# A nanobody against ferrous iron transport protein A

The target is ferrous iron transport protein A from a Cloacimonadota bacterium. The site combines a short strand, neighbouring helices and a methionine-bearing loop.

Target sequence: MRNKPLNKGHQHNDNQHHHGQKTIHDLRNGESSEIKDILGGRQFINKAESLGIRKGVKITKVSSQMMHGPVTIKVGQTQIALGHRMANKIIVK

Starting nanobody: QVQLQESGGGLVQAGGSLRLSCAASRSSGRLLEWNWYRQPPGMQRELVATIADDGTTNYADSVKGRFTISRDRARNTVYLQMNSLKPEDTGVYYCNALFYHPDLDVTVLYWGQGTQVTVSS

Modelled complex:
Amino acid sequence: MRNKPLNKGHQHNDNQHHHGQKTIHDLRNGESSEIKDILGGRQFINKAESLGIRKGVKITKVSSQMMHGPVTIKVGQTQIALGHRMANKIIVK
Amino acid sequence: QVQLQESGGGLVQAGGSLRLSCAASRSSGRLLEWNWYRQPPGMQRELVATIADDGTTNYADSVKGRFTISRDRARNTVYLQMNSLKPEDTGVYYCNALFYHPDLDVTVLYWGQGTQVTVSS
């Protein structure tokens, strides 16, 4: 008889979003939120933090004609266009 | 984070010249383009000149033939040579730059703080 810890809260249910968690994709244009978590290994997270993308930071979803990507956000005065890989890894409150 | 610093602004008489510089701190990202914008008194910020990574330039009609954008890759610096200046060229001049960071799959737009250009009659 096998007893396996159930850890479904840490897996992406649909390959794009954490089940039951709000992602950056769920923000509307102009909506602000706080980064709750950034998915990935330590090196990936460290690099994101060097650009100002870290847990606890306020972000605003914006539109931009100059930048390409599925999502553009503003962090302070800086605009960041997020590609699919990065956009899928940002969890917000 | 990339920091941009403009310099070279000041007071100049109509018909004169100024050269603006904008230097970027070191970055692991790939530069995609530099832009110069200006904000005249009481007006919205407007695009003045663009230089893409391949060297392609574009200018606002109001400055064509008088302004030249150029860059120095080794110094991570963009320049705006402004000749035949007119009072209507007065404003705060801002540089910005787009950097692509492939390991994160993000593009970041960085703005400088601005430098004042005043052209007197």
């Amino acid at each position: 008889m096998r007893n396996k810890p159930l850890n479904k809260g840490h897996q992406h249910n649909d390959n794009q979003h954490h089940h039951g968690q709000k992602t950056i994709h769920d923000l509307r244009n102009g909506e602000s939120s706080e980064i709750k978590d950034i998915l990935g290994g330590r090196q990936f997270i460290n690099k994101a933090e060097s650009l100002g993308i870290r847990k606890g930071v306020k972000i605003t979803k914006v539109s931009s004609q100059m930048m390409h990507g599925p999502v553009t956000i503003k962090v302070g005065q800086t605009q960041i266009a997020l590609g699919h890989r990065m956009a899928n890894k940002i969890i917000v409150k | 984070q990339v920091q941009l610093q403009e310099s070279g602004g000041g007071l100049v008489q109509a018909g004169g010249s100024l050269r603006l510089s904008c230097a970027a701190s070191r970055s692991s990202g790939r530069l995609l383009e530099w832009n110069w914008y200006r904000q005249p008194p009481g007006m919205q910020r407007e695009l003045v000149a663009t230089i893409a990574d391949d060297g392609t330039t574009n200018y606002a009609d109001s400055v064509k033939g008088r302004f030249t954008i150029s860059r120095d890759r080794a110094r991570n610096t963009v320049y705006l040579q402004m000749n035949s200046l007119k009072p209507e060229d007065t404003g705060v001049y801002y540089c910005n730059a787009l950097f692509y960071h492939p390991d994160l799959d993000v593009t970041v737009l960085y703005w400088g703080q601005g430098t004042q250009v005043t052209v007197s009659s």

Numbering runs sequentially along each chain, without an antibody scheme. The structures, and every judgement of whether a swap strengthens, weakens or preserves binding, are computed rather than measured.

At the start, the nanobody's CDR3 loop pairs its backbone with the target's Gln79, Ala81 and Gly83, and reaches across to the helix carrying Phe44, Lys47 and Leu51. Swaps are always in the nanobody, and each variant is compared with the baseline, the best design so far.

## 1. Position 105

With threonine in place of Asp105, predicted affinity falls sharply. The aspartate lies against the target's Gly83 and forms a backbone hydrogen bond with it, whereas the variant has no reliable pose. A branched side chain may suit this part of CDR3 poorly.

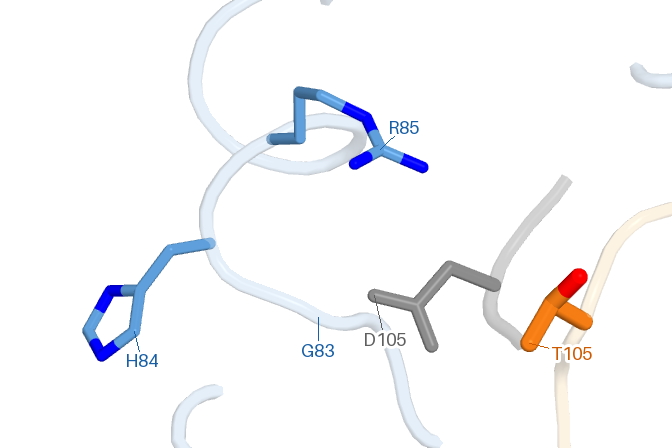
Threonine in place of Asp105 near the target's Gly83, His84 and Arg85, with the old side chain gray, the new one orange and target residues blue. Throughout, dashed lines are the polar contacts of just the one model drawn; some don't hold up in repeat predictions, and the text doesn't count them.

## 2. Positions 33, 35 and 98

Serine in place of Glu33, aspartate in place of Asn35 and isoleucine in place of Leu98 are together predicted to be harmless. Faint CDR1 contacts with the target's Met66 vanish, as does packing of position 98 on Met67 and of the nanobody's Leu104 on Ala48. These contacts appear dispensable here, but without a gain the baseline stays.

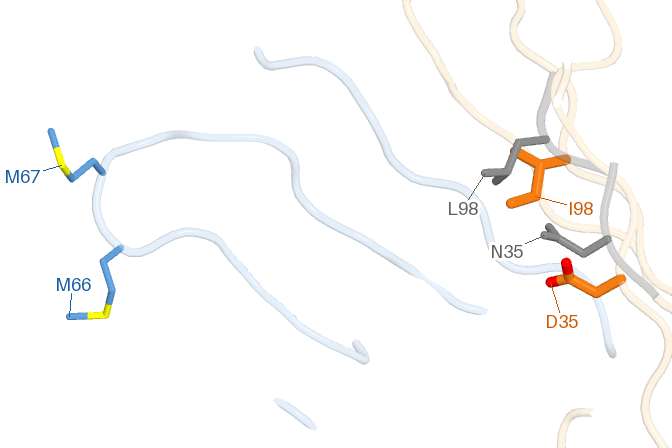
Isoleucine in place of Leu98 and aspartate in place of Asn35, near the target's Met66 and Met67.

## 3. Position 98

Glutamate in place of Leu98 makes the modelled interaction much weaker, and no dependable pose emerges. Leucine rests on the target's Met67. Since the isoleucine variant loses that contact at no evident cost, the likelier trouble is a charge beside a greasy side chain.

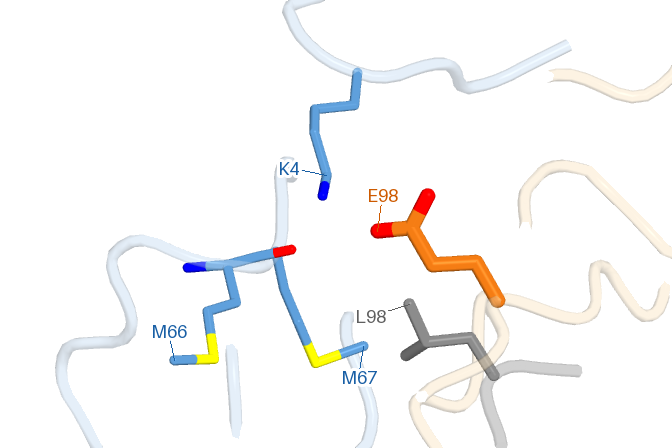
Glutamate in place of Leu98, with the target's Lys4, Met66 and Met67.

## 4. Positions 98 and 104

Valine in place of Leu98 and phenylalanine in place of Leu104 come out far behind in the prediction, with no trustworthy pose. Leu98 meets the target's Met67, while Leu104 nestles among its Phe44, Lys47, Ala48 and Leu51. A rigid ring might crowd that patch, though either swap could be responsible.

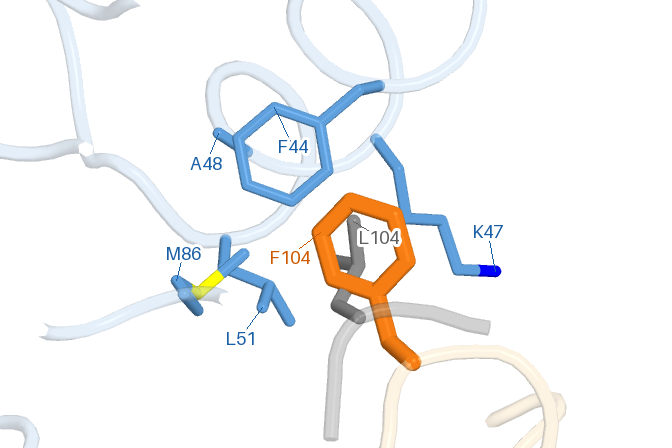
Phenylalanine in place of Leu104, among the target's Phe44, Lys47, Ala48, Leu51 and Met86.

## 5. Position 107

For glycine in place of Thr107, the predicted effect is negative. The backbone hydrogen bond to the target's Ala81 survives, but packing on Met67 goes. Glycine is also very flexible, which may make a paired strand costlier to hold in shape.

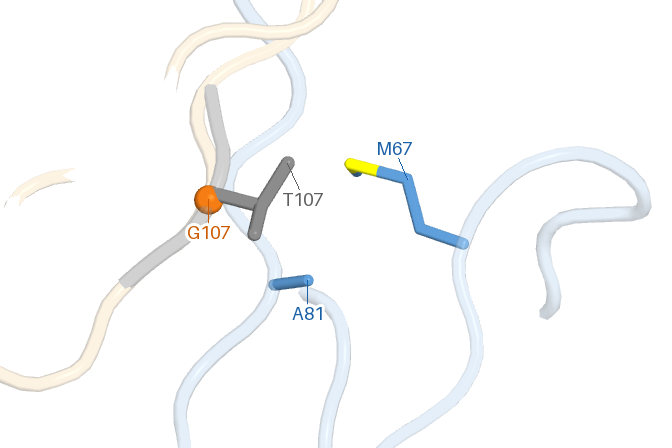
Glycine in place of Thr107, beside the target's Met67 and Ala81.

## 6. Position 103

Predicted affinity rises with tyrosine in place of Asp103. The aspartate forms a salt bridge with the target's Lys47. Tyrosine gives that up but still lies against the lysine, and also reaches Gln43 and Phe44. Covering more of the helix seems worth more than an exposed charge pair, which competes with water. This variant becomes the baseline.

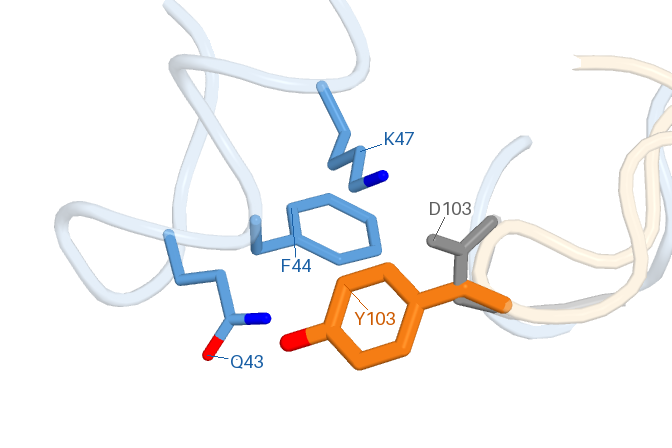
Tyrosine in place of Asp103, with the target's Gln43, Phe44 and Lys47.

## 7. Positions 104, 105 and 110

Isoleucine in place of Leu104, glutamine in place of Asp105 and phenylalanine in place of Tyr110 weaken the modelled interaction. Isoleucine keeps the target's Phe44 and Lys47 but trades Ala48 and Leu51 for Met86. Glutamine retains the Gly83 bond and adds packing on Arg85, while phenylalanine stays on Thr78. The altered fit at 104 is a plausible cause, though it is not isolated.

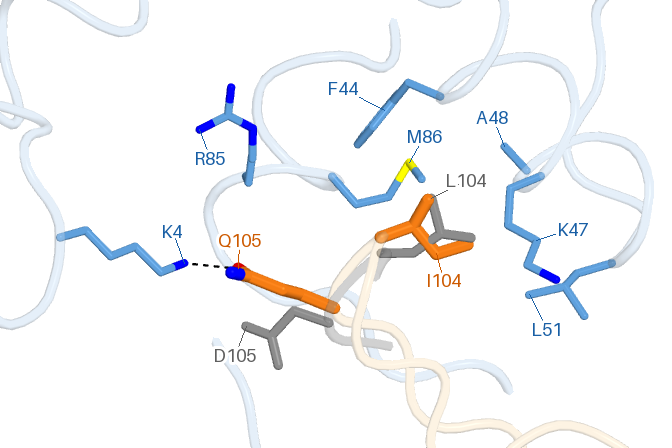
Isoleucine in place of Leu104 and glutamine in place of Asp105, near the target's Phe44, Lys47, Leu51, Arg85 and Met86.

## 8. Positions 98 and 105

The pairing of valine in place of Leu98 with threonine in place of Asp105 is predicted to be harmful. The target's Met67 loses contact with nanobody positions 98, 107 and 109, which may explain the decline. Threonine keeps the Gly83 backbone bond here, so its disruption of the pose in variant 1 appears to depend on context.

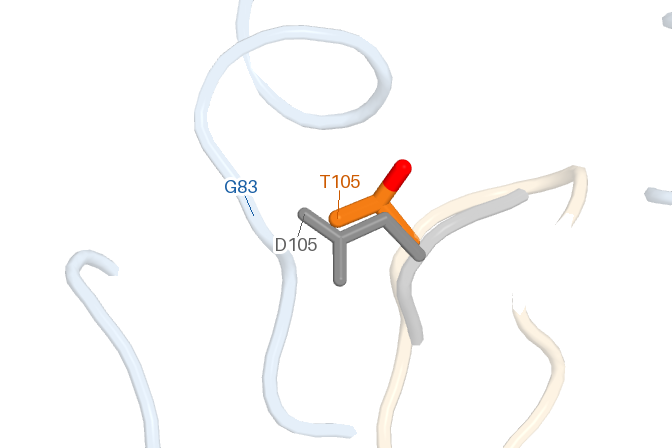
Threonine in place of Asp105, next to the target's Gly83.

## 9. Positions 53 and 107

Asparagine in place of Asp53 and lysine in place of Thr107 come out ahead in the prediction, and both enter the baseline. Neither residue at 53, in CDR2, holds a contact with the target. Lysine keeps the backbone bond to the target's Ala81 but leaves Met67, so the contacts do not explain the gain. They do suggest that glycine's problem in variant 5 goes beyond losing Met67.

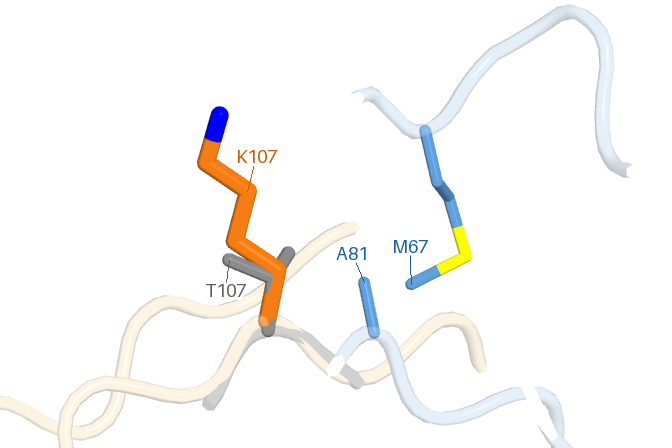
Lysine in place of Thr107, with the target's Met67 and Ala81.

## 10. Positions 33 and 98

With aspartate in place of Glu33 and phenylalanine in place of Leu98, predicted affinity falls. Position 33 loses its light touch on the target's Met66, while the ring covers both Met66 and Met67. Elsewhere, the nanobody's Val108 gains Leu51, its Gln1 loses a backbone bond to Ser50 and its Tyr110 leaves Thr78. The larger ring may be shifting the whole binder.

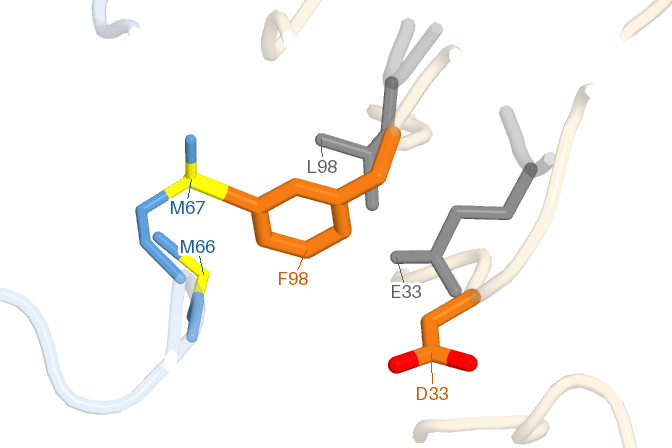
Phenylalanine in place of Leu98 and aspartate in place of Glu33, near the target's Met66 and Met67.

## 11. Positions 102, 103 and 107

Serine in place of Pro102, glutamate in place of Tyr103 and alanine in place of Lys107 have a negative predicted effect. Glutamate restores the salt bridge to the target's Lys47 but gives up Gln43 and Phe44. Position 102 has no lasting contact either way, alanine keeps the Ala81 bond, and the nanobody's Leu109 stops packing on Gln79. The result fits the preference seen in variant 6, although the other swaps may contribute.

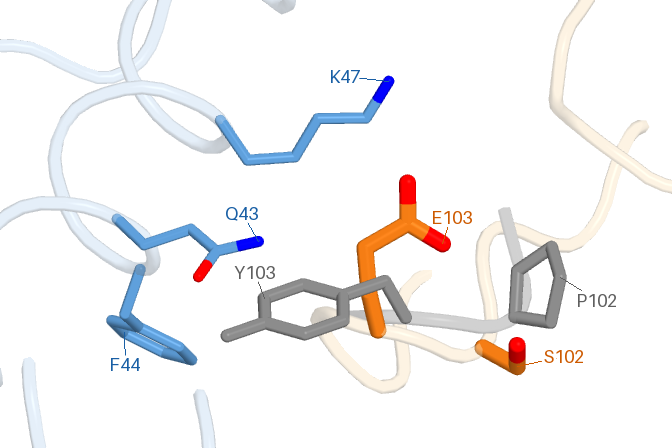
Glutamate in place of Tyr103 and serine in place of Pro102, with the target's Gln43, Phe44 and Lys47.

## 12. Position 105

The modelled interaction gets weaker with tyrosine in place of Asp105. In this baseline the aspartate only grazes the target's Ala81 and Gly83, and tyrosine does the same. The contacts offer no explanation, though aspartate may help shape the loop.

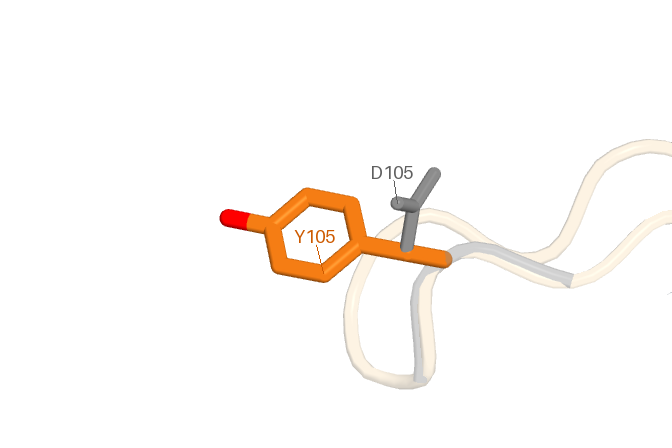
Tyrosine in place of Asp105, with no target residue near enough to be drawn.

## 13. Positions 105 and 110

Asparagine in place of Asp105 and arginine in place of Tyr110 come out behind in the prediction. Asparagine has no stable contact, while arginine preserves packing on the target's Thr78 and adds a hydrogen bond to it. The nanobody's Val108 gains Leu51, but its Gln1 loses Ser50 and its Tyr103 loses Phe44. The new bond apparently cannot offset the other changes.

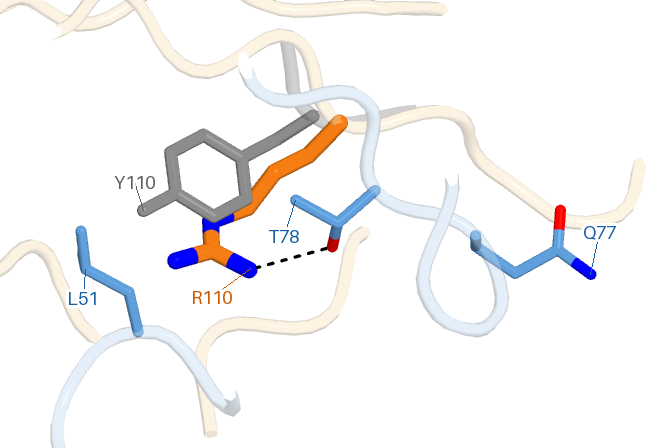
Arginine in place of Tyr110, near the target's Leu51, Gln77 and Thr78.

## 14. Positions 105, 108 and 109

Predicted affinity drops steeply with tyrosine in place of Asp105, asparagine in place of Val108 and histidine in place of Leu109. No credible pose remains. In the baseline, Val108 sits on the target's Ile80, and Leu109 touches Met66, Met67 and Gln79 while pairing with the Gln79 backbone. Tyr105 alone costs less, so polar groups at these greasy contacts probably add to the damage.

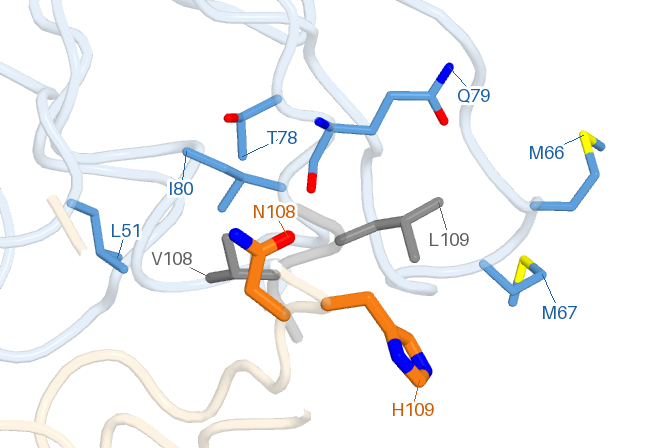
Asparagine in place of Val108 and histidine in place of Leu109, with the target's Met66, Met67, Gln79 and Ile80.

## 15. Position 104

Asparagine in place of Leu104 is predicted to be very harmful, leaving the pose unresolved. Leucine fills the patch formed by the target's Phe44, Lys47, Ala48 and Leu51. Asparagine is similar in size, but its amide would have to shed water for a mostly nonpolar surface.

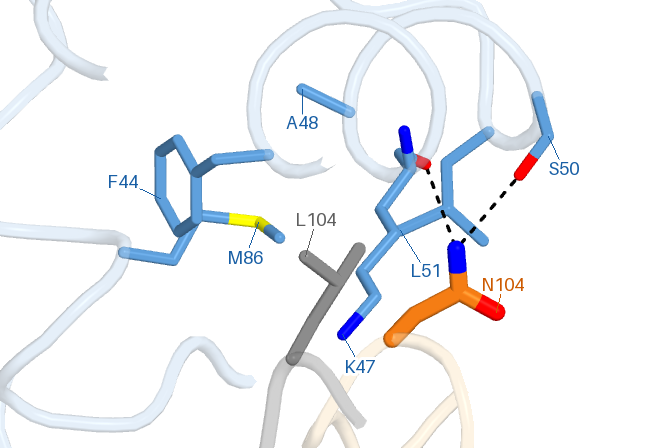
Asparagine in place of Leu104, among the target's Phe44, Lys47, Ala48, Leu51 and Met86.

## 16. Positions 34, 101 and 106

Methionine in place of Trp34, tyrosine in place of His101 and threonine in place of Val106 strengthen the modelled interaction, and all are carried forward. Position 34 stays off the target, and tyrosine, like histidine, leans on the target's Leu51. Threonine keeps Leu82 but loses Ile80 and Met86, while the nanobody's Leu104 leaves Ala48. Tyrosine might cover Leu51 better, but the contacts do not account for the gain and no swap can be singled out.

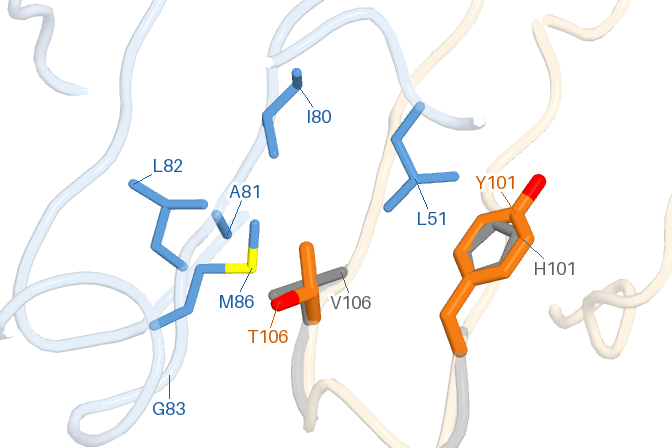
Threonine in place of Val106 and tyrosine in place of His101, near the target's Leu51, Ile80, Leu82 and Met86.

## 17. Positions 104 and 109

For arginine in place of Leu104 and glutamate in place of Leu109, the predicted effect is strongly negative, with no convincing pose. In the baseline, Leu104 contacts the target's Phe44, Lys47, Leu51 and Met86, and Leu109 lies against Met66, Met67 and Gln79. Burying a charge in either spot is likely to be costly.

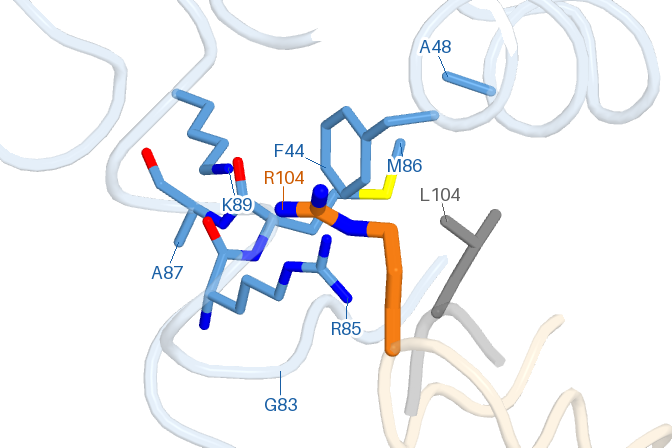
Arginine in place of Leu104, laid onto the earlier design's pose near the target's Phe44, Ala48, Arg85 and Met86.

## What the predictions favor

The best design is variant 16, which carries Met34, Asn53, Tyr101, Tyr103, Thr106 and Lys107. It comes out far ahead of the start in the prediction, with a confidently modelled interface.

Final nanobody: QVQLQESGGGLVQAGGSLRLSCAASRSSGRLLEMNWYRQPPGMQRELVATIANDGTTNYADSVKGRFTISRDRARNTVYLQMNSLKPEDTGVYYCNALFYYPYLDTKVLYWGQGTQVTVSS

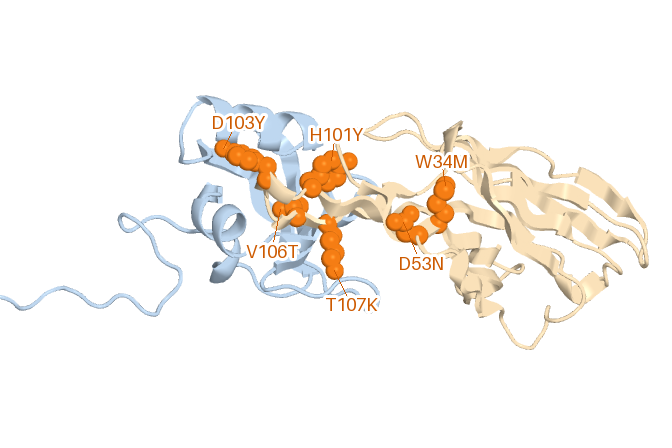
The final complex, with the target pale blue, the nanobody pale orange and side chains that differ from the start as orange spheres.

The predictions favor a CDR3 whose positions 105, 107 and 109 pair through the backbone with the target's Gly83, Ala81 and Gln79. Around that pairing they favor nonpolar side chains: leucine at 104 against the target's Phe44 and Leu51, valine at 108 on Ile80, and leucines at 98 and 109 by the methionine loop. The evidence for 108 and 109 comes only from combined swaps.

At 103, an aromatic ring across the target's helix is preferred to an acid paired with Lys47. Aspartate remains the favored residue at 105. Tyr101, Thr106 and Lys107 are compatible with predicted gains, though none is tested alone. The things to avoid are charged or polar groups at 98 and 104, and probably at 108 and 109, glycine at 107, and possibly bulky rings in place of the leucines.